# Side-chain swaps in a minibinder for a YaeF/YiiX amidase

The target was a permuted papain-like amidase of the YaeF/YiiX (C92) family from Bacillota, possibly one domain of the full protein.

Target sequence: MYVYLVFSKTGTWLSRVLTLFTGEKYVHTSISLDHDLKTMYSFGRVTPNNPFSAGFIRENFNKGVFLKKSNCECIVYRIKINEIQHAMLINELSRFIAADQFLRYNFLGLFTAAMRIPMRRENHYFCSQFVSELLMKINLLQNPFPPELIKPMDLYHIEGKEEIYQGFTWQYGAASLGNTNRGCVAK

Starting binder sequence: GLLEEFWDFLEDQADEFVENLEEDAKNGSKTMEEMLEAVEDFIDEMQEVIEDEYPDLAELDKKNQ

All structures were computer models, and every effect on binding was predicted from them rather than measured.

## V18P and Q65E

The binder's Val18, in helix 1, lay against target Trp13 and Arg16, while its terminal Gln65 touched target Arg104. Swapping them for proline and glutamate left the prediction about level with the starting design, which remained the incumbent. Pro18 reached the same target residues as valine, and Glu65 found no lasting partner. Gains and losses nearby, including a broken salt bridge from binder Asp15 to target Arg16, may have cancelled out.

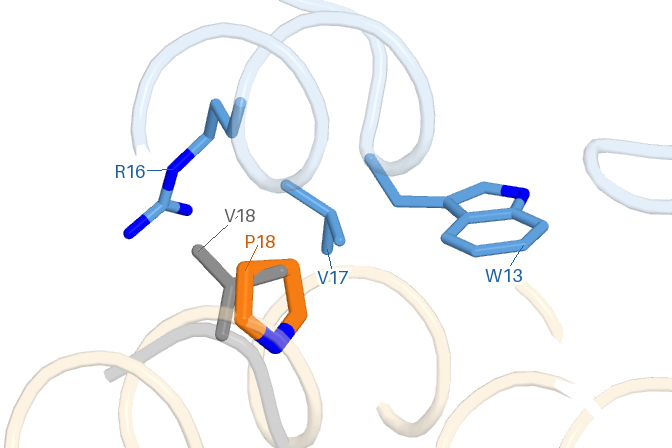
V18P beside target Trp13, Arg16 and Val17, with the old side chain in gray, the new one in orange and target residues in blue. Each close-up shows one of several predicted models, with close polar atoms joined by dashes; a bond that most other predictions lack is treated as absent in the text.

## D15E

Asp15, in binder helix 1, formed a salt bridge with target Arg16. Lengthening it to glutamate made no real difference in silico. Glu15 kept the bridge, suggesting that the flexible arginine could meet an acid of either length.

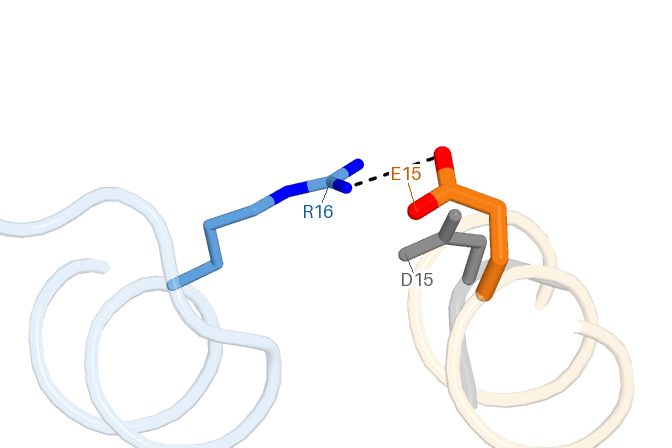
D15E with target Arg16.

## L10E

Leu10 of binder helix 1 rested on Pro51 and Phe52 in a target loop. The glutamate variant came out behind in the prediction. Glu10 still touched Pro51 but lost Phe52, probably because a charged group was a poor partner for this nonpolar patch.

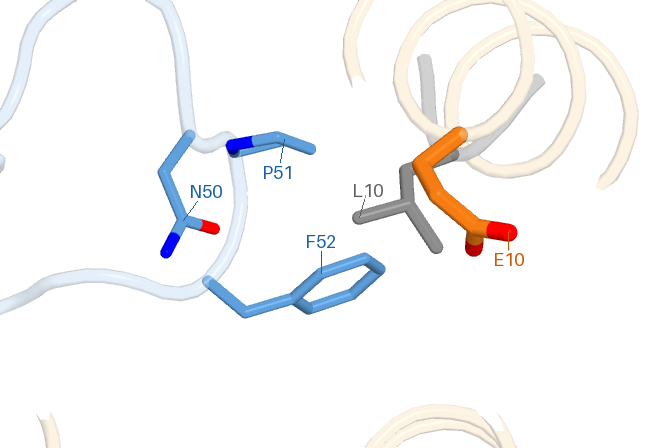
L10E with target Asn50, Pro51 and Phe52.

## L10F

The same binder leucine, in contact with target Pro51 and Phe52, was swapped for phenylalanine. This variant was predicted to bind far more weakly. It could not be placed reliably on the target, so its contacts were unknown. A rigid ring may have been too bulky for the site, despite being nonpolar.

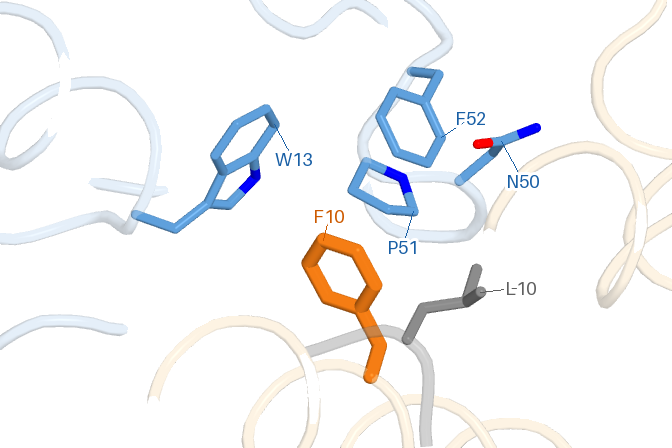
L10F with target Trp13, Asn50, Pro51 and Phe52.

## I43L and I50V

In binder helix 2, Ile43 touched target Trp13 and Phe107, and Ile50 touched target Phe52. With leucine and valine in their places, the modelled interface deteriorated. Leu43 kept its partners and added Phe52, whereas the shorter Val50 no longer held on to the target. Leaving position 50 without any partner may have been costly, but the swaps were not tested separately.

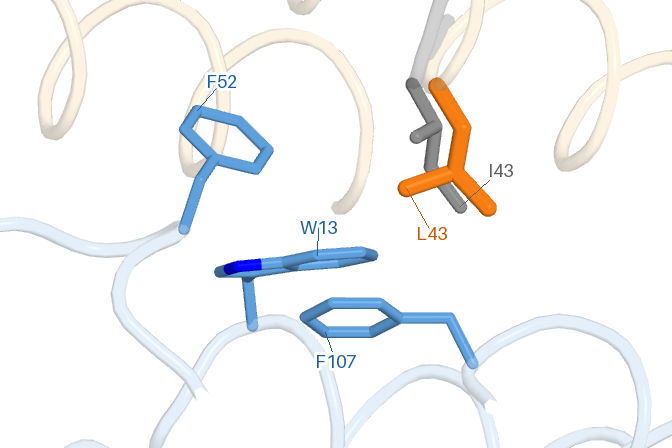
I43L with target Trp13, Phe52 and Phe107.

## I43M

Binder Ile43, against target Trp13 and Phe107, was replaced by methionine. The variant ran about even with the incumbent in silico. Met43 touched the same aromatic residues, so a flexible nonpolar chain seemed an adequate substitute for the branched one.

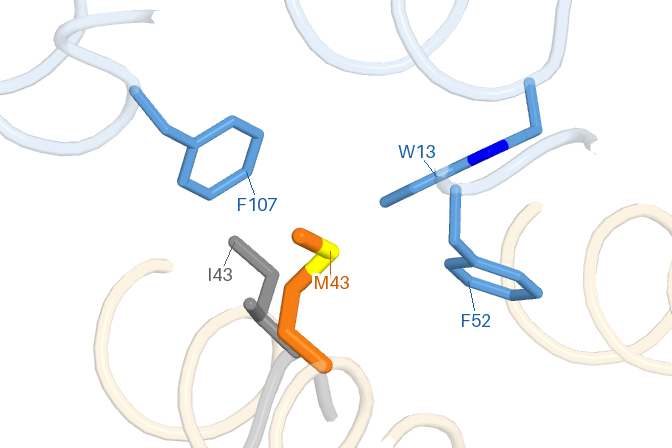
I43M with target Trp13, Phe52 and Phe107.

## W7Y

Trp7, early in binder helix 1, leaned on Asn49 in the target loop. The tyrosine variant outperformed the starting design in silico and became the incumbent. Tyr7 reached both Asn49 and Asn50. Its narrower ring, tipped with a hydroxyl, may have fitted this polar stretch better than the broad indole.

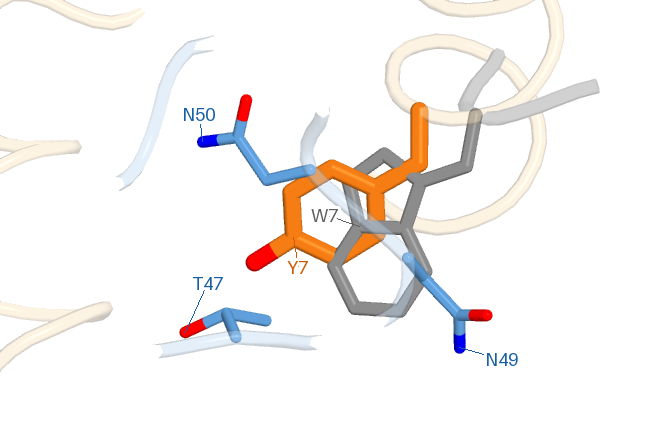
W7Y with target Thr47, Asn49 and Asn50.

## A14L

The small Ala14, in binder helix 1, sat against target Trp13. Swapping it for leucine put the variant far behind in the prediction, and it was dropped. Leu14 touched Trp13, Pro51 and Phe52, but binder Phe17 lost Trp13, and binder Phe42 lost both Trp13 and Phe52. The larger side chain apparently gained its contacts by crowding out its aromatic neighbours.

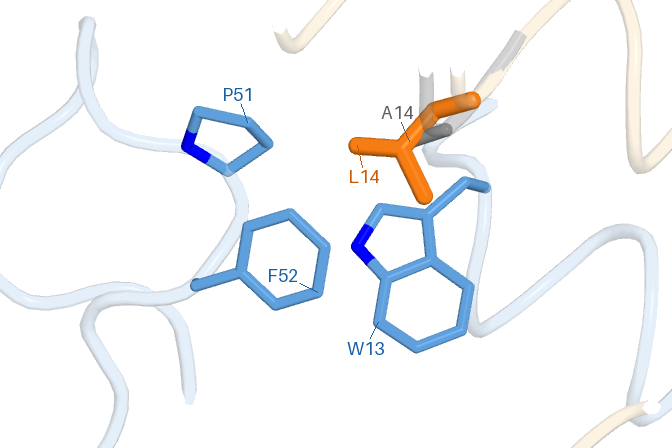
A14L with target Trp13, Pro51 and Phe52.

## F42R

Phe42, in binder helix 2, nestled against target Trp13 and Phe52. When it became arginine, the modelled interface deteriorated sharply. Arg42 made no persistent contact with the target, and binder Ile50 also slipped off Phe52. The swap probably broke up an aromatic cluster by putting a charge where a nonpolar ring belonged.

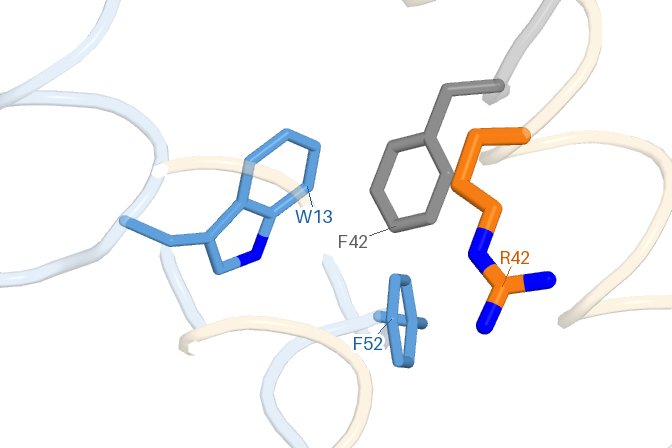
F42R with target Trp13 and Phe52.

## E19K and K62R

Binder Glu19, in helix 1, only grazed target Arg16, and binder Lys62, in helix 3, lay near the similarly positive target Arg104. Swapping them for lysine and arginine left predicted binding essentially unchanged. Lys19 remained marginal, and Arg62 still faced a like charge. Neither interaction changed much, which may explain why even a charge reversal passed unnoticed.

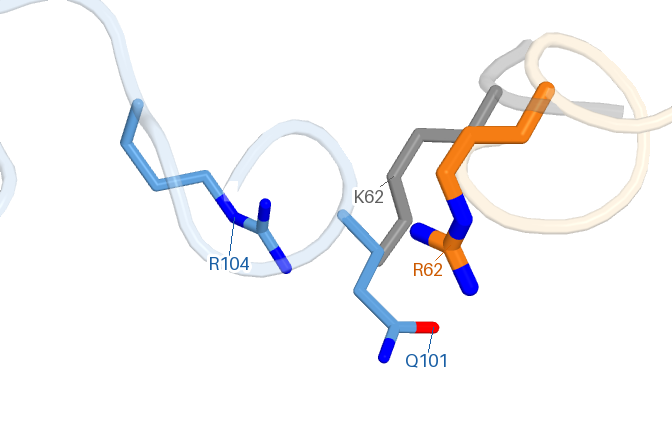
K62R with target Gln101 and Arg104.

## Y7I

The incumbent's Tyr7, which touched target Asn49 and Asn50, was swapped for isoleucine. The variant underperformed by a wide margin in silico. Ile7 kept only Asn49, and binder Phe17 lost target Trp13. Tryptophan had also reached only Asn49, so losing Asn50 was unlikely to be the whole reason; a flat aromatic face seemed to matter here.

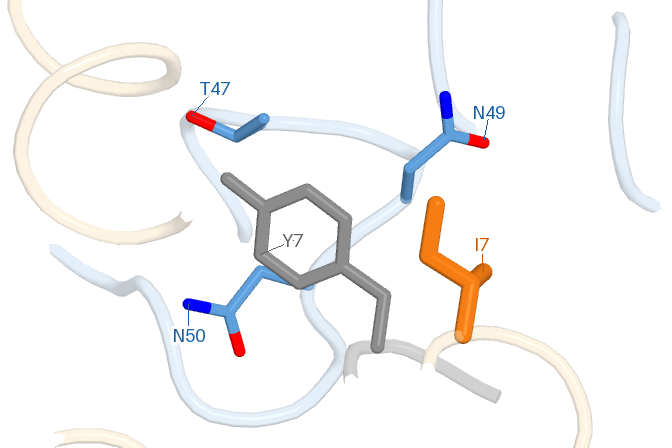
Y7I with target Thr47, Asn49 and Asn50.

## L21A and D61F

Leu21, in binder helix 1, covered target Val17 and Leu20. Asp61, in binder helix 3, hydrogen-bonded to target Thr47 and Asn50 and also touched Ser53. The variant with alanine and phenylalanine at these positions was predicted to bind much more weakly. The modelling gave no trustworthy arrangement of the complex. Alanine removed nonpolar surface and phenylalanine could not make the aspartate's side-chain hydrogen bonds, so either or both could have been responsible.

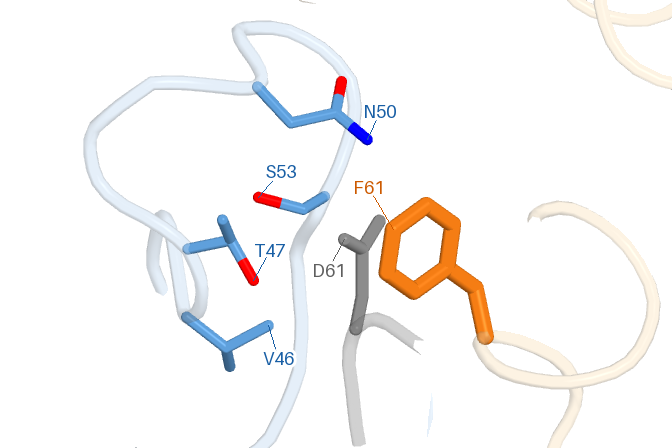
D61F with target Val46, Thr47, Asn50 and Ser53, shown with the variant laid onto the earlier design's pose.

## E5F and L10I

In binder helix 1, Glu5 had no regular partner on the target, while Leu10 touched target Pro51 and Phe52. Changing them to phenylalanine and isoleucine put the variant behind the incumbent in the prediction. Phe5 stayed clear of the target and Ile10 kept leucine's partners, but binder Phe17 lost target Trp13. Isoleucine's different branching may have disturbed the fit, though a cost from Phe5 could not be excluded.

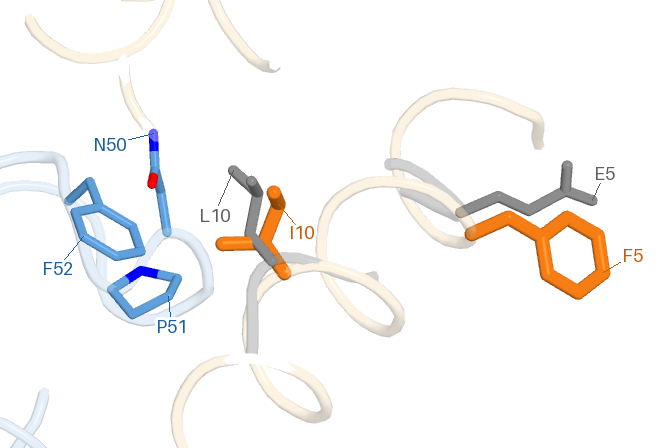
L10I and E5F with target Asn50, Pro51 and Phe52.

## I50E

Binder Ile50, which touched target Phe52 from helix 2, was swapped for glutamate. The modelled interface neither improved nor deteriorated appreciably, and isoleucine stayed. Glu50 gave up Phe52 but hydrogen-bonded to target Asn50. The polar contact plausibly made up for the nonpolar one, a compensation that valine had not offered.

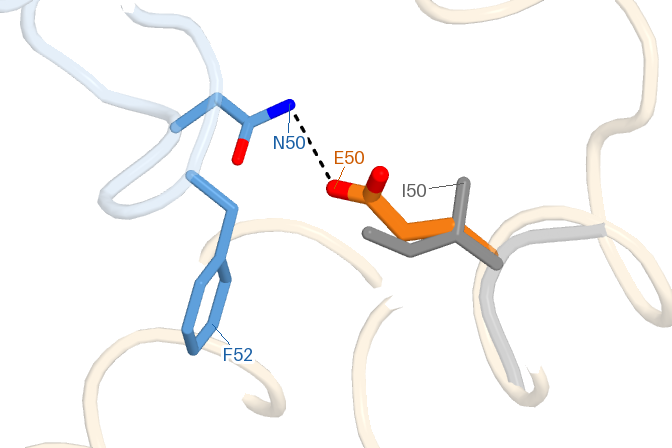
I50E with target Asn50 and Phe52.

## E33K

Glu33, in binder helix 2, just brushed target Met115. A lysine there performed about as well as the incumbent in silico. Its contact with Met115 was equally faint, so charge probably counted for little at this edge.

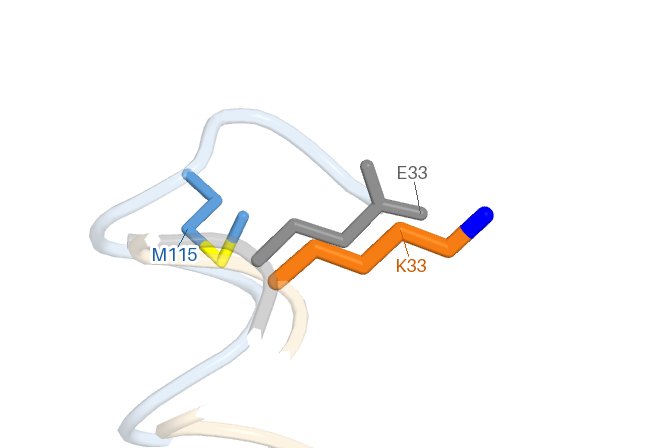
E33K with target Met115.

## E11Y

Glu11, in binder helix 1, formed salt bridges with target Arg45 and Lys69 and touched Pro51. With tyrosine in its place, the binder was predicted to bind more tightly, and this variant took over as the incumbent. Tyr11 hydrogen-bonded to target Arg45, Lys68 and the backbone of Pro48 while staying against Pro51. A ring against the proline, combined with a hydroxyl for the polar groups, apparently outweighed the lost salt bridges.

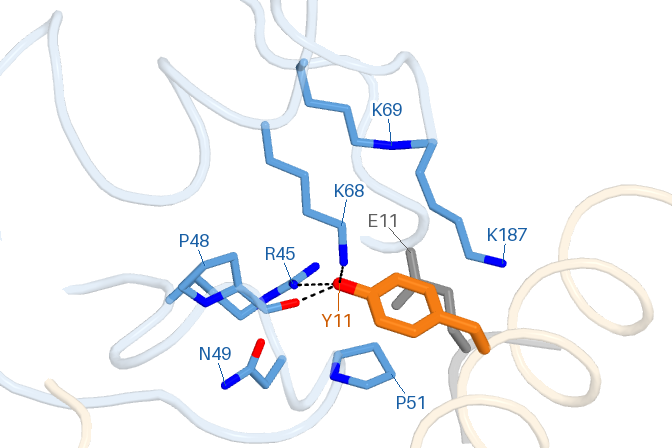
E11Y with target Arg45, Pro48, Asn49, Pro51, Lys68, Lys69 and Lys187.

## V18A and E19D

Binder Val18 lay against target Trp13 and Arg16, and its neighbour Glu19 hardly reached Arg16. The variant carrying alanine and aspartate came out ahead in the prediction, so both swaps entered the incumbent. Ala18 touched only Trp13, while Asp19 formed a salt bridge with Arg16. Binder Asp15 gained a bridge to that arginine too, binder Glu22 settled against it, and binder Phe17 met target Val17. The smaller residue at 18 may have let Arg16 move in among the acids, but neither swap could be credited alone.

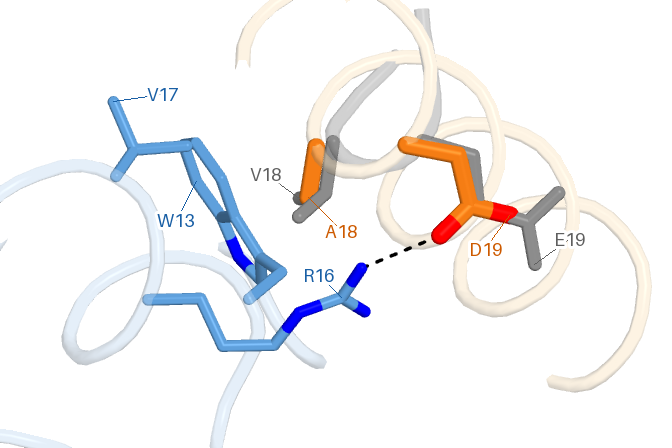
V18A and E19D with target Trp13, Arg16 and Val17.

## L21F

Binder Leu21, lying over target Val17 and Leu20, was enlarged to phenylalanine. Predicted binding stayed about the same, and leucine was retained. The ring kept those partners and also reached the target's Phe21, but binder Asp15 lost its bridge to target Arg16 and binder Ala25 left target Leu20. Added nonpolar contact seemed to be offset by losses along the helix.

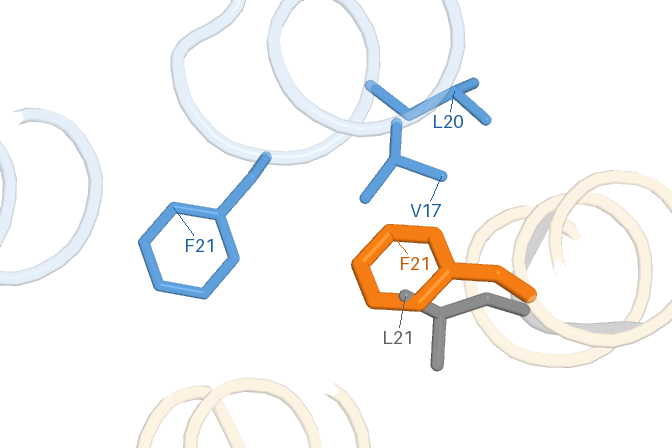
L21F with target Val17, Leu20 and Phe21.

## The resulting design

The best design carried W7Y, E11Y, V18A and E19D, all in helix 1. It far outperformed the starting binder in silico, and its interface was modelled with confidence.

Final binder sequence: GLLEEFYDFLYDQADEFADNLEEDAKNGSKTMEEMLEAVEDFIDEMQEVIEDEYPDLAELDKKNQ

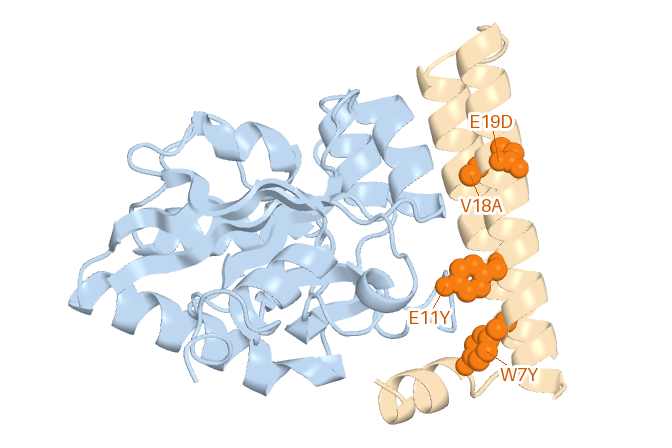
The whole final complex, with the target in pale blue, the binder in pale orange and side chains that differ from the start as orange spheres.

## What the predictions favored for this target

The predictions favored a closely fitted nonpolar centre around target Trp13, Pro51 and Phe52. On the binder, that meant leucine at 10, a small residue at 14 and phenylalanine at 42, supported by Phe17 and Met46. Nearby, binder position 43 accepted isoleucine or methionine against target Phe107. The nonpolar surface continued through binder Leu21, Met32, Met35, Leu36 and Val39, which together covered target Val17, Leu20, Phe21, Phe111 and Met115, although most of these were never varied.

Along the target loop from Pro48 to Pro51, the models preferred tyrosine at binder positions 7 and 11, with the latter also bonding to target Arg45 and Lys68. Target Arg16 was best served by acids at binder 15, 19 and 22 alongside alanine at 18. Binder Asp61 hydrogen-bonded to target Asn50 and looked worth keeping, though it was never changed alone. Binder positions 33 and 50 tolerated a change in charge.

The changes to avoid, according to the predictions, were charge at binder 10 or 42, extra bulk at 10 or 14, loss of the aromatic ring at 7, and shrinking 21 together with putting a ring at 61. A side chain that touched more of the target was no advantage if its neighbours lost their own contacts.